Our target is a glutaredoxin from Alphaproteobacteria: MTDQATLDAIDKAVKSNDVVLFMKGTPTFPQCGFSSVVVQVLDYLGVEYVSTNVLEDQAVREGIKAYSDWPTIPQLYVKGEFVGGCDIVKEMFESGELRDFMKDNGIALEEA

We start from this 72-residue minibinder: SERVERMRRDLELLLKNAPNEEARREVREMLEILARGGAEKIASIFRELVRFFKKNPELRKRYFKVFFPNED

This is the structural model for those sequences.
């Protein structure tokens, strides 16, 4: 069940921060392998981001799926745009497209 | 390439079940991109699929896990 207040809060969060990750767990302690993959990719590229642990807030967990029309976690947003979850982020990383996408959006990278 | 062949097969399935000519044209375009660019174009096709599924929610409901099996 999704209410408008939750959707409005999500919209504000993704539009107020350059890079936002909705995940299971935290970047230090991911609670799902799929979320862990996205964290590892962002860490490798040196991208600064804010994260939300959806396991701590069921309204956000359900709300983010309705907000994006994307039924799964993780969800990565850049400059207010939904980019994808684990499959898309991993594929974009492996092709080099994620690096280019971040640069095109003015996101600072500090690659290892 | 198994990744290219899998993507091609999955896009052909999506094409067969597209509900209108606009959806069919978009899927055919993705198939053409894959045919010309191979594995290097898989990421861009995924990004097109995100946009495509927003416009075609019934196809997303049926085919999401076909294209995005590593999600929960």
């Amino acid at each position: 069940m999704t209410d408008q207040a939750t959707l409005d809060a999500i919209d504000k969060a993704v539009k107020s921060n350059d890079v936002v990750l909705f995940m299971k767990g935290t970047p230090t302690f991911p609670q799902c392998g799929f979320s862990s993959v996205v964290v590892q990719v962002l860490d490798y590229l040196g991208v600064e981001y804010v994260s939300t642990n959806v396991l701590e807030d069921q309204a956000v967990r359900e709300g983010i799926k309705a907000y994006s029309d994307w039924p799964t976690i993780p969800q990565l947003y850049v400059k207010g745009e939904f980019v994808g979850g684990c499959d898309i982020v991993k594929e974009m990383f492996e092709s080099g497209e994620l690096r280019d996408f971040m640069k095109d959006n003015g996101i600072a990278l500090e690659e290892a | 390439s198994e990744r290219v062949e899998r993507m091609r097969r999955d896009l052909e399935l999506l094409l067969k079940n597209a509900p209108n000519e606009e959806a069919r044209r978009e899927v055919r375009e993705m198939l053409e991109i894959l045919a010309r660019g191979g594995a290097e174009k898989i990421a861009s096709i995924f990004r097109e699929l995100v946009r495509f599924f927003k416009k075609n929610p019934e196809l997303r409901k049926r085919y999401f896990k076909v294209f995005f099996p590593n999600e929960d």

Let's look at the site. The target offers a hydrophobic patch made of W70, P71, F82, I88 and M92. Around it lie the acidic D69, D87, E91 and E97, with K24 and F34 off to one side. The binder meets this surface mainly through helices 3 and 4 and its C-terminal tail.

Every structure and outcome here is a computed prediction, and none is measured. Each mutant is built on the running best and compared with it.

## F64D and D72A

The binder's F64, on helix 4, rests against the target's W70, P71 and T72. Its tail residue D72 forms a salt bridge with target K24 and touches F34. Against the running best, F64D with D72A is predicted to make a poorer binder. No reliable bound arrangement emerges. Putting a charge on a nonpolar patch and removing an ion pair could each be responsible.

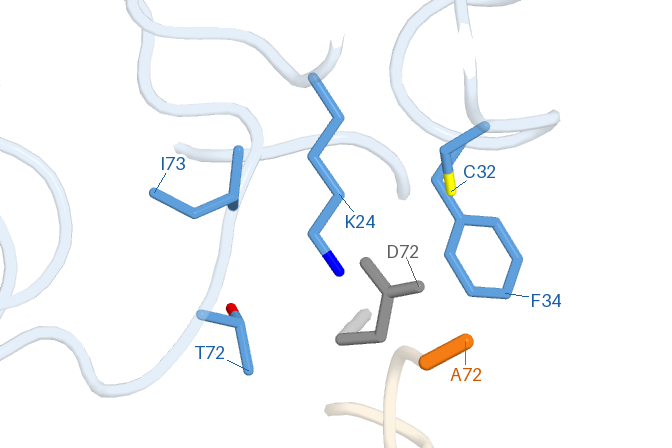
D72A, overlaid on the earlier pose, with the old side chain gray, the new one orange, and target residues including K24 and F34 blue. In every panel, a dashed line is a polar contact in that particular model; only those that persist from model to model count as bonds in the text.

## D72Y

Now only the tail changes, as D72Y replaces the partner of target K24 and F34 with an aromatic ring. The predicted outcome is a loss of binding. The mutant cannot be placed with confidence, but the result suggests that a ring near F34 is no substitute for the small, charged aspartate.

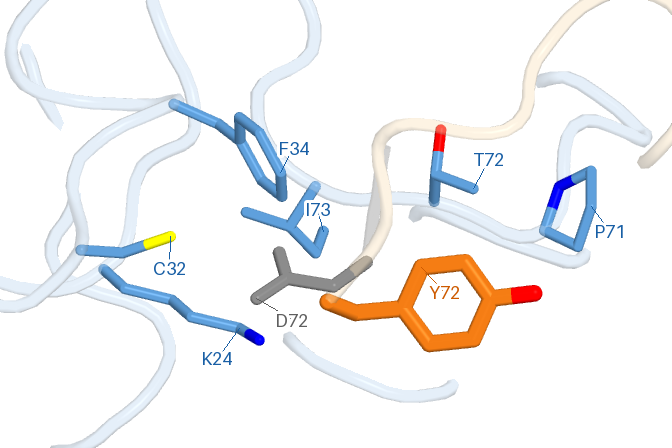
D72Y near target K24, F34 and I73.

## F46K

On binder helix 3, F46 lies against the target's I88 and E91. When F46K is introduced, predicted binding is greatly improved. The lysine forms a salt bridge with target D87. Elsewhere, binder R47 reaches target I88, binder N70 gains a backbone-to-backbone hydrogen bond with D87, and binder E71 loses its close like-charge approach to that residue. A positive charge probably suits this acidic edge better than a ring does. We carry F46K forward.

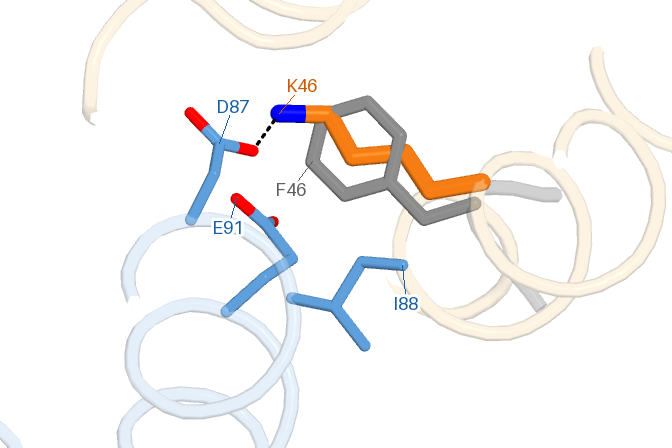
F46K beside target D87, I88 and E91.

## K54S and E71N

Binder K54, on helix 3, touches target D69. In the tail, E71 hydrogen-bonds to target T72 and the backbone of C86 and D87. Against the running best, K54S with E71N is expected to give a far poorer binder. Its position on the target is uncertain. Both new side chains are shorter and may fall short of the old partners, though we cannot divide the blame.

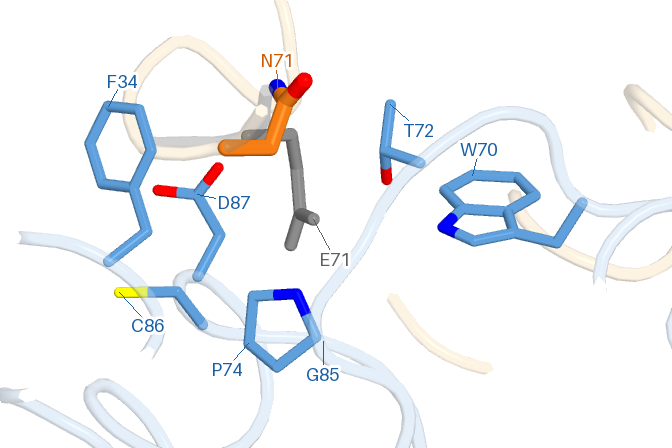
E71N among target T72, G85, C86 and D87.

## I42T and K46M

On helix 3, I42 leans on target E91 while K46 pairs with target D87. The computed outcome of I42T with K46M is a loss of binding. The threonine hydrogen-bonds to E91, and the methionine lies along target D87, I88 and E91. However, the salt bridge disappears, as does binder N70's backbone-to-backbone bond, and binder E71 again brings its charge close to D87. That points to lysine's charge mattering, although I42T may contribute.

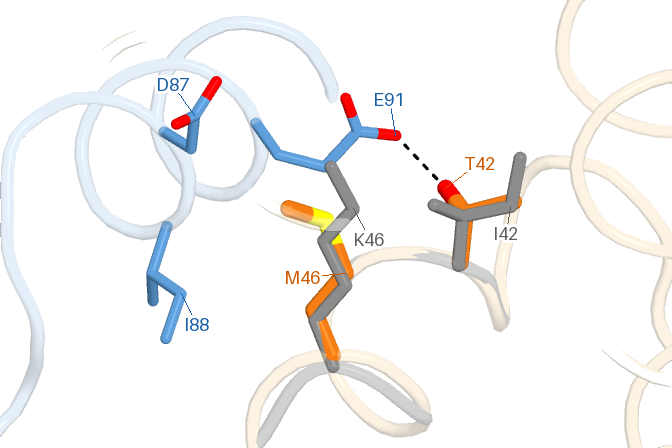
K46M and I42T with target D87, I88 and E91.

## M7L

M7, on binder helix 1, has no lasting contact with the target. When M7L is introduced, modelled binding is weakened. The leucine also stays off the interface. In the tail, D72 gains a backbone-to-backbone bond with target I73, while N70 loses its equivalent with target D87. Any effect is presumably indirect, perhaps through the binder's own packing.

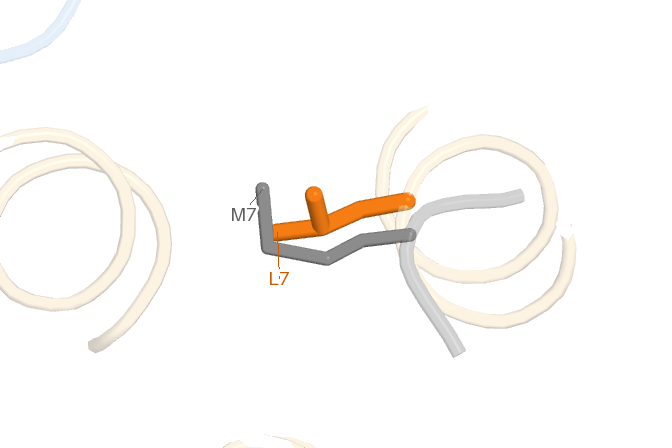
M7L, with no target residue close enough to draw.

## D10H and R60M

D10, on helix 1, makes no persistent target contact. R60, on helix 4, holds target D69 through a salt bridge and a hydrogen bond to its backbone. Against the running best, D10H with R60M is predicted to make a better binder. M60 settles onto target W70 and P71, binder R47 gains a hydrogen bond to the backbone of target V83, and H10 stays off the interface. Covering those rings plausibly outweighs the lost ion pair, but neither substitution is tested alone. We keep both.

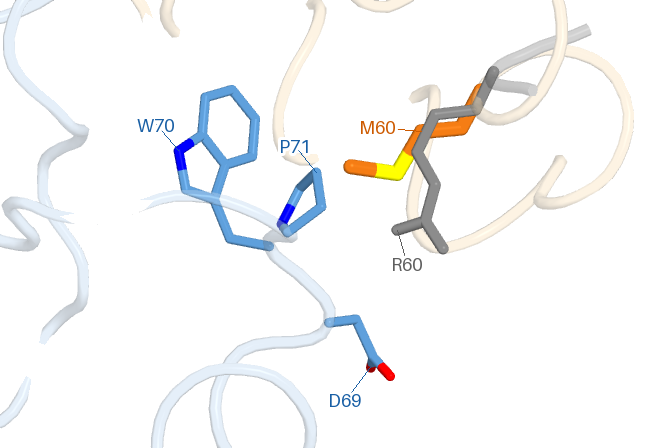
R60M beside target D69, W70 and P71.

## R62K

Also on helix 4, R62 has no regular partner on the target. The predicted outcome of R62K is a loss of binding. The lysine finds no partner either, while binder R47 leaves target V83 and I88 for a salt bridge with E97. That exchange may be costly, but the contacts don't explain how it arises.

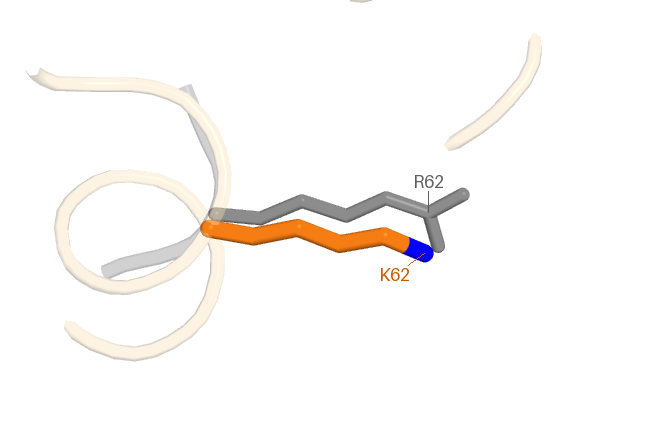
R62K, with no target residue within drawing range.

## M60W and F64I

Binder M60 and F64 both cover target W70 and P71, and F64 also reaches T72. When M60W and F64I go in together, predicted binding is sharply weakened. The tryptophan retains methionine's partners, but the isoleucine touches only P71, and binder R47 loses its bond to target V83. A bulky ring and a beta-branched residue may fit this patch poorly as a pair.

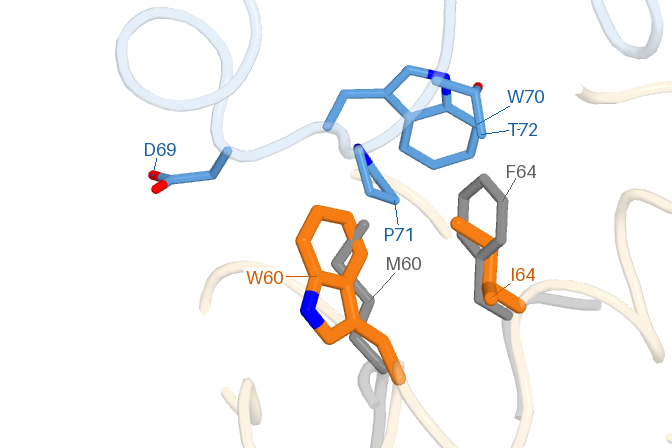
M60W and F64I over target W70, P71 and T72.

## E40R

E40 sits on binder helix 3 without consistently touching the target. Against the running best, E40R is predicted to leave binding about the same. The arginine only grazes target E97, probably too lightly for the opposite charges to help. We stay with glutamate.

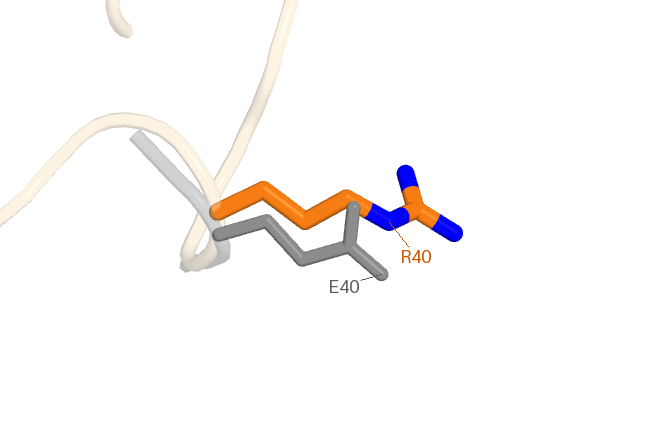
E40R, shown without target residues because none is near enough.

## A43T

The small A43, on helix 3, tucks against target E91 and M92. The computed outcome of A43T is a large loss of binding. There is no dependable model of this complex, but a likely explanation is that a snug space for a methyl group cannot take a branched, polar side chain.

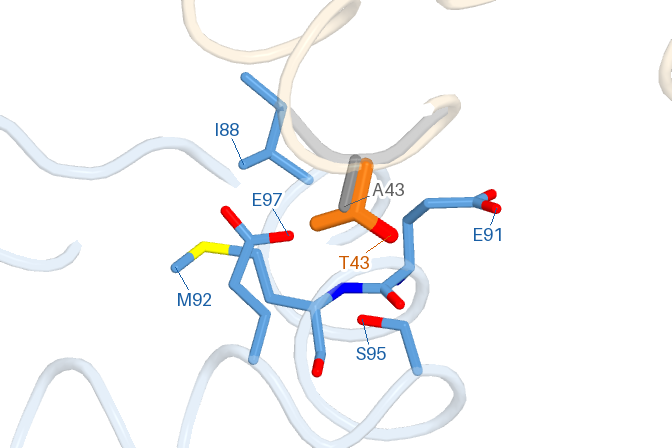
A43T, overlaid on the earlier pose, near target E91, M92 and S95.

## A43L and K46G

Here A43, against target E91 and M92, changes along with K46, which now forms salt bridges with target D87 and E91. When A43L and K46G are introduced, predicted binding is greatly weakened. The mutant finds no convincing placement. Leucine may crowd the interface, while glycine removes the charge and tends to destabilize helices.

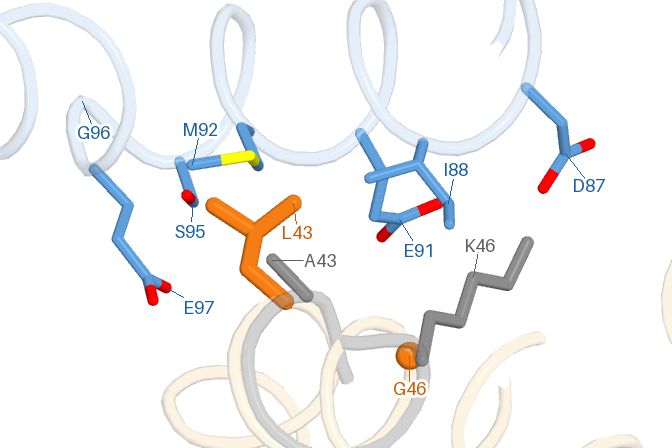
A43L and K46G, overlaid on the earlier pose, with target D87, E91 and M92.

## D72F

Back in the tail, D72 still pairs with target K24 and touches F34. Against the running best, D72F is expected to give a poorer binder. The new ring merely brushes F34, the salt bridge is gone, and binder N70 loses its backbone-to-backbone bond with target D87. As with tyrosine, the ring seems to offer little in return for the aspartate.

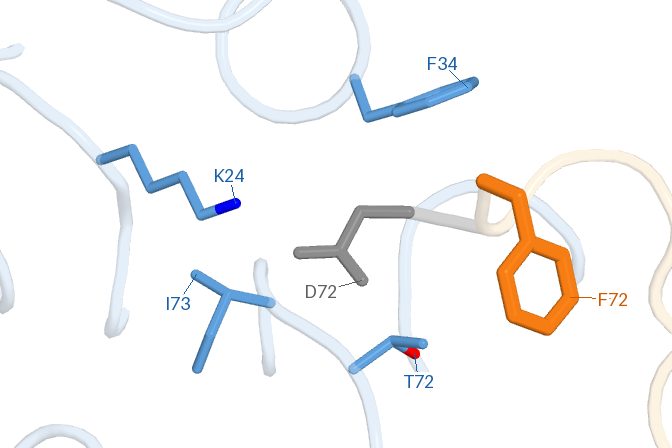
D72F near target K24 and F34.

## K54I

Binder K54, which lies against target D69, now changes on its own. The predicted outcome of K54I is a large loss of binding. We have no trustworthy contacts to inspect. A long, positive side chain probably suits this acidic neighbour, which would also fit the earlier mutant containing K54S.

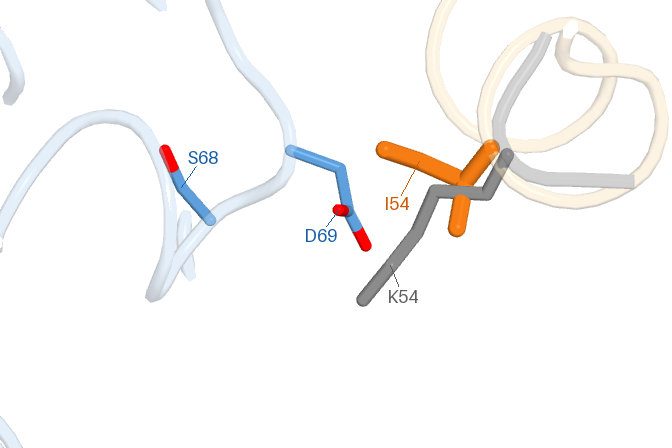
K54I, overlaid on the earlier pose, beside target S68 and D69.

## I42R and S44W

On helix 3, I42 contacts target E91, and S44 just reaches target E97. When I42R and S44W are introduced, computed binding falls steeply. How the mutant would sit is unresolved. Arginine near glutamate sounds attractive, but the added bulk at either position may keep the helix from seating.

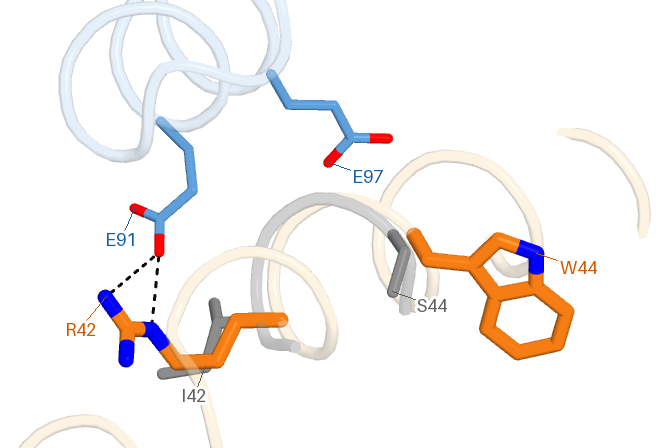
I42R and S44W with target E91 and E97.

## V50I and N70E

V50, on helix 3, meets target W70 and F82. Tail residue N70 touches target F34 and hydrogen-bonds to D87 through both backbone and side chain. Against the running best, V50I with N70E is predicted to make a poorer binder. The isoleucine adds contact with target I88. The glutamate keeps the backbone bonds but loses F34 and the side-chain bond. An acid beside D87 is the likelier culprit, though it is not tested separately.

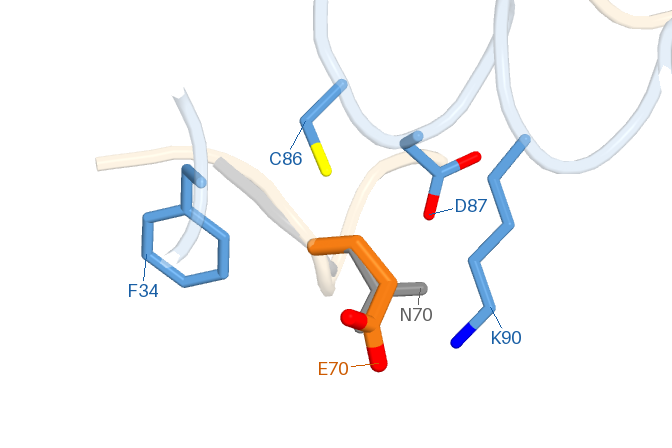
N70E near target F34, D87 and K90.

## V50M and F64L

Binder V50 touches target W70 and F82, while binder F64 covers W70, P71 and T72. The predicted outcome of V50M with F64L is a gain in binding. M50 extends to target I88, L64 retains W70 and P71, and binder F53 joins them on W70. Binder K46 gives up its salt bridge with target E91 and rests against D87. The pair probably fits the hydrophobic patch more closely, and we carry both forward.

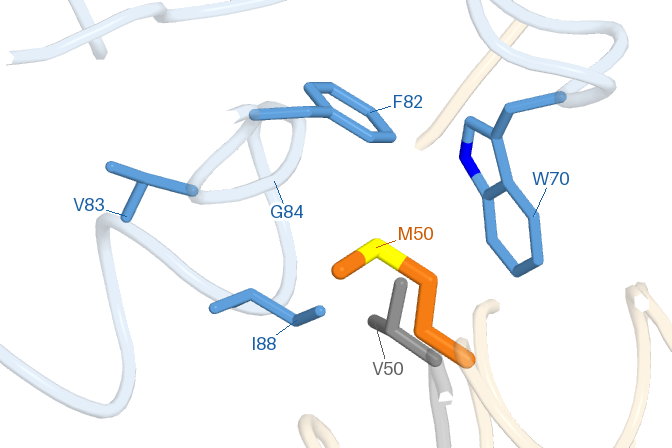
V50M against target W70, F82 and I88.

## I42L and F67M

Binder I42 sits against target E91, and F67, on helix 4, skims target D87. When I42L and F67M are introduced, modelled binding is greatly weakened. No clear binding mode remains, and the old contacts don't explain so large an effect from such mild substitutions.

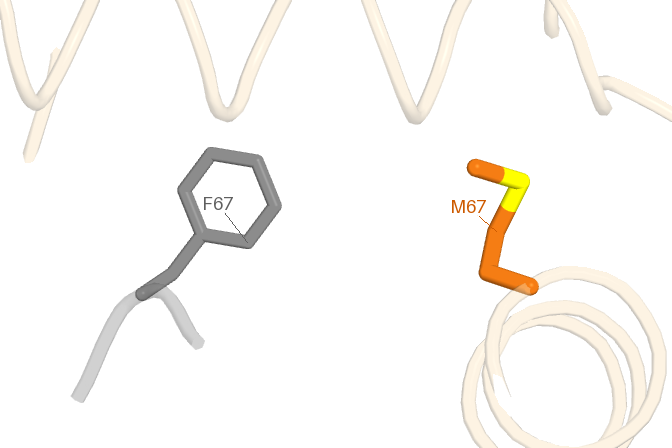
F67M, overlaid on the earlier pose, with no target residue close enough to show.

## R24K

R24, on binder helix 2, makes no sustained contact with the target. Against the running best, R24K is predicted to leave binding essentially unchanged. The lysine keeps the charge and likewise stays off the interface, which probably explains the tolerance. We retain arginine.

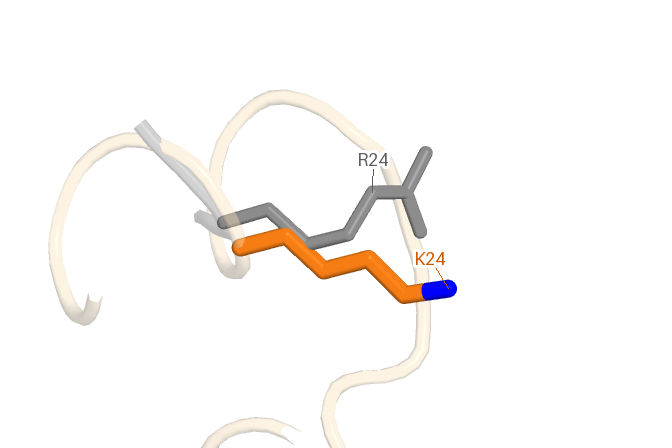
R24K, with no target residue near enough to appear.

## What this target wants

The best design overall carries D10H, F46K, V50M, R60M and F64L, and is predicted to bind far better than the start: SERVERMRRHLELLLKNAPNEEARREVREMLEILARGGAEKIASIKRELMRFFKKNPELMKRYLKVFFPNED

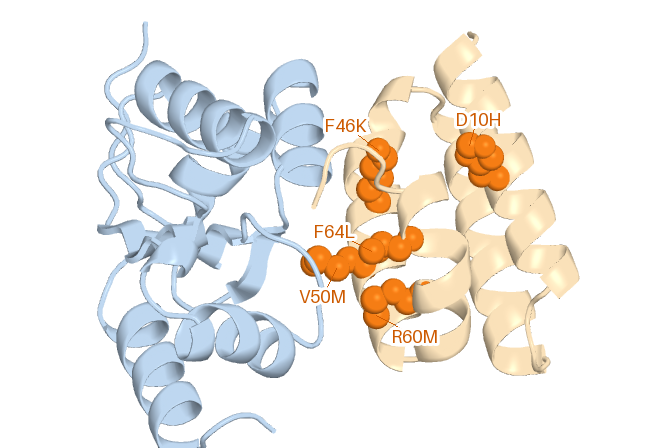
The final complex, with the target pale blue, the binder pale orange and the substituted side chains as orange spheres.

In the middle of this confidently modelled interface, the predictions favor nonpolar side chains. Binder M50, F53, M60, L64 and F68 gather around target W70 and extend onto P71, F82 and I88. Methionine at 50 and 60 and leucine at 64 all arrive in paired substitutions, so their individual worth is uncertain.

Along the acidic rim, the predictions favor lysine at binder position 46, facing target D87, and at 54, beside target D69. Placement seems to matter as much as charge, since arginine at 40 makes no real difference and arginine at 60 can be given up. They also favor a small alanine at 43, against target E91 and M92. In the tail they favor short of any aromatic replacement the existing polar residues: N70 bonding to target D87, E71 to target T72 and the D87 backbone, and D72 beside target F34, although its salt bridge with K24 is absent from the final model.

Finally, the predictions argue against enlarging position 43, removing either lysine, or ending the tail with an aromatic ring. Paired substitutions also suggest keeping I42 and avoiding acids at 64 and 70. Even away from the interface, conservative substitutions such as M7L and R62K can cost predicted binding.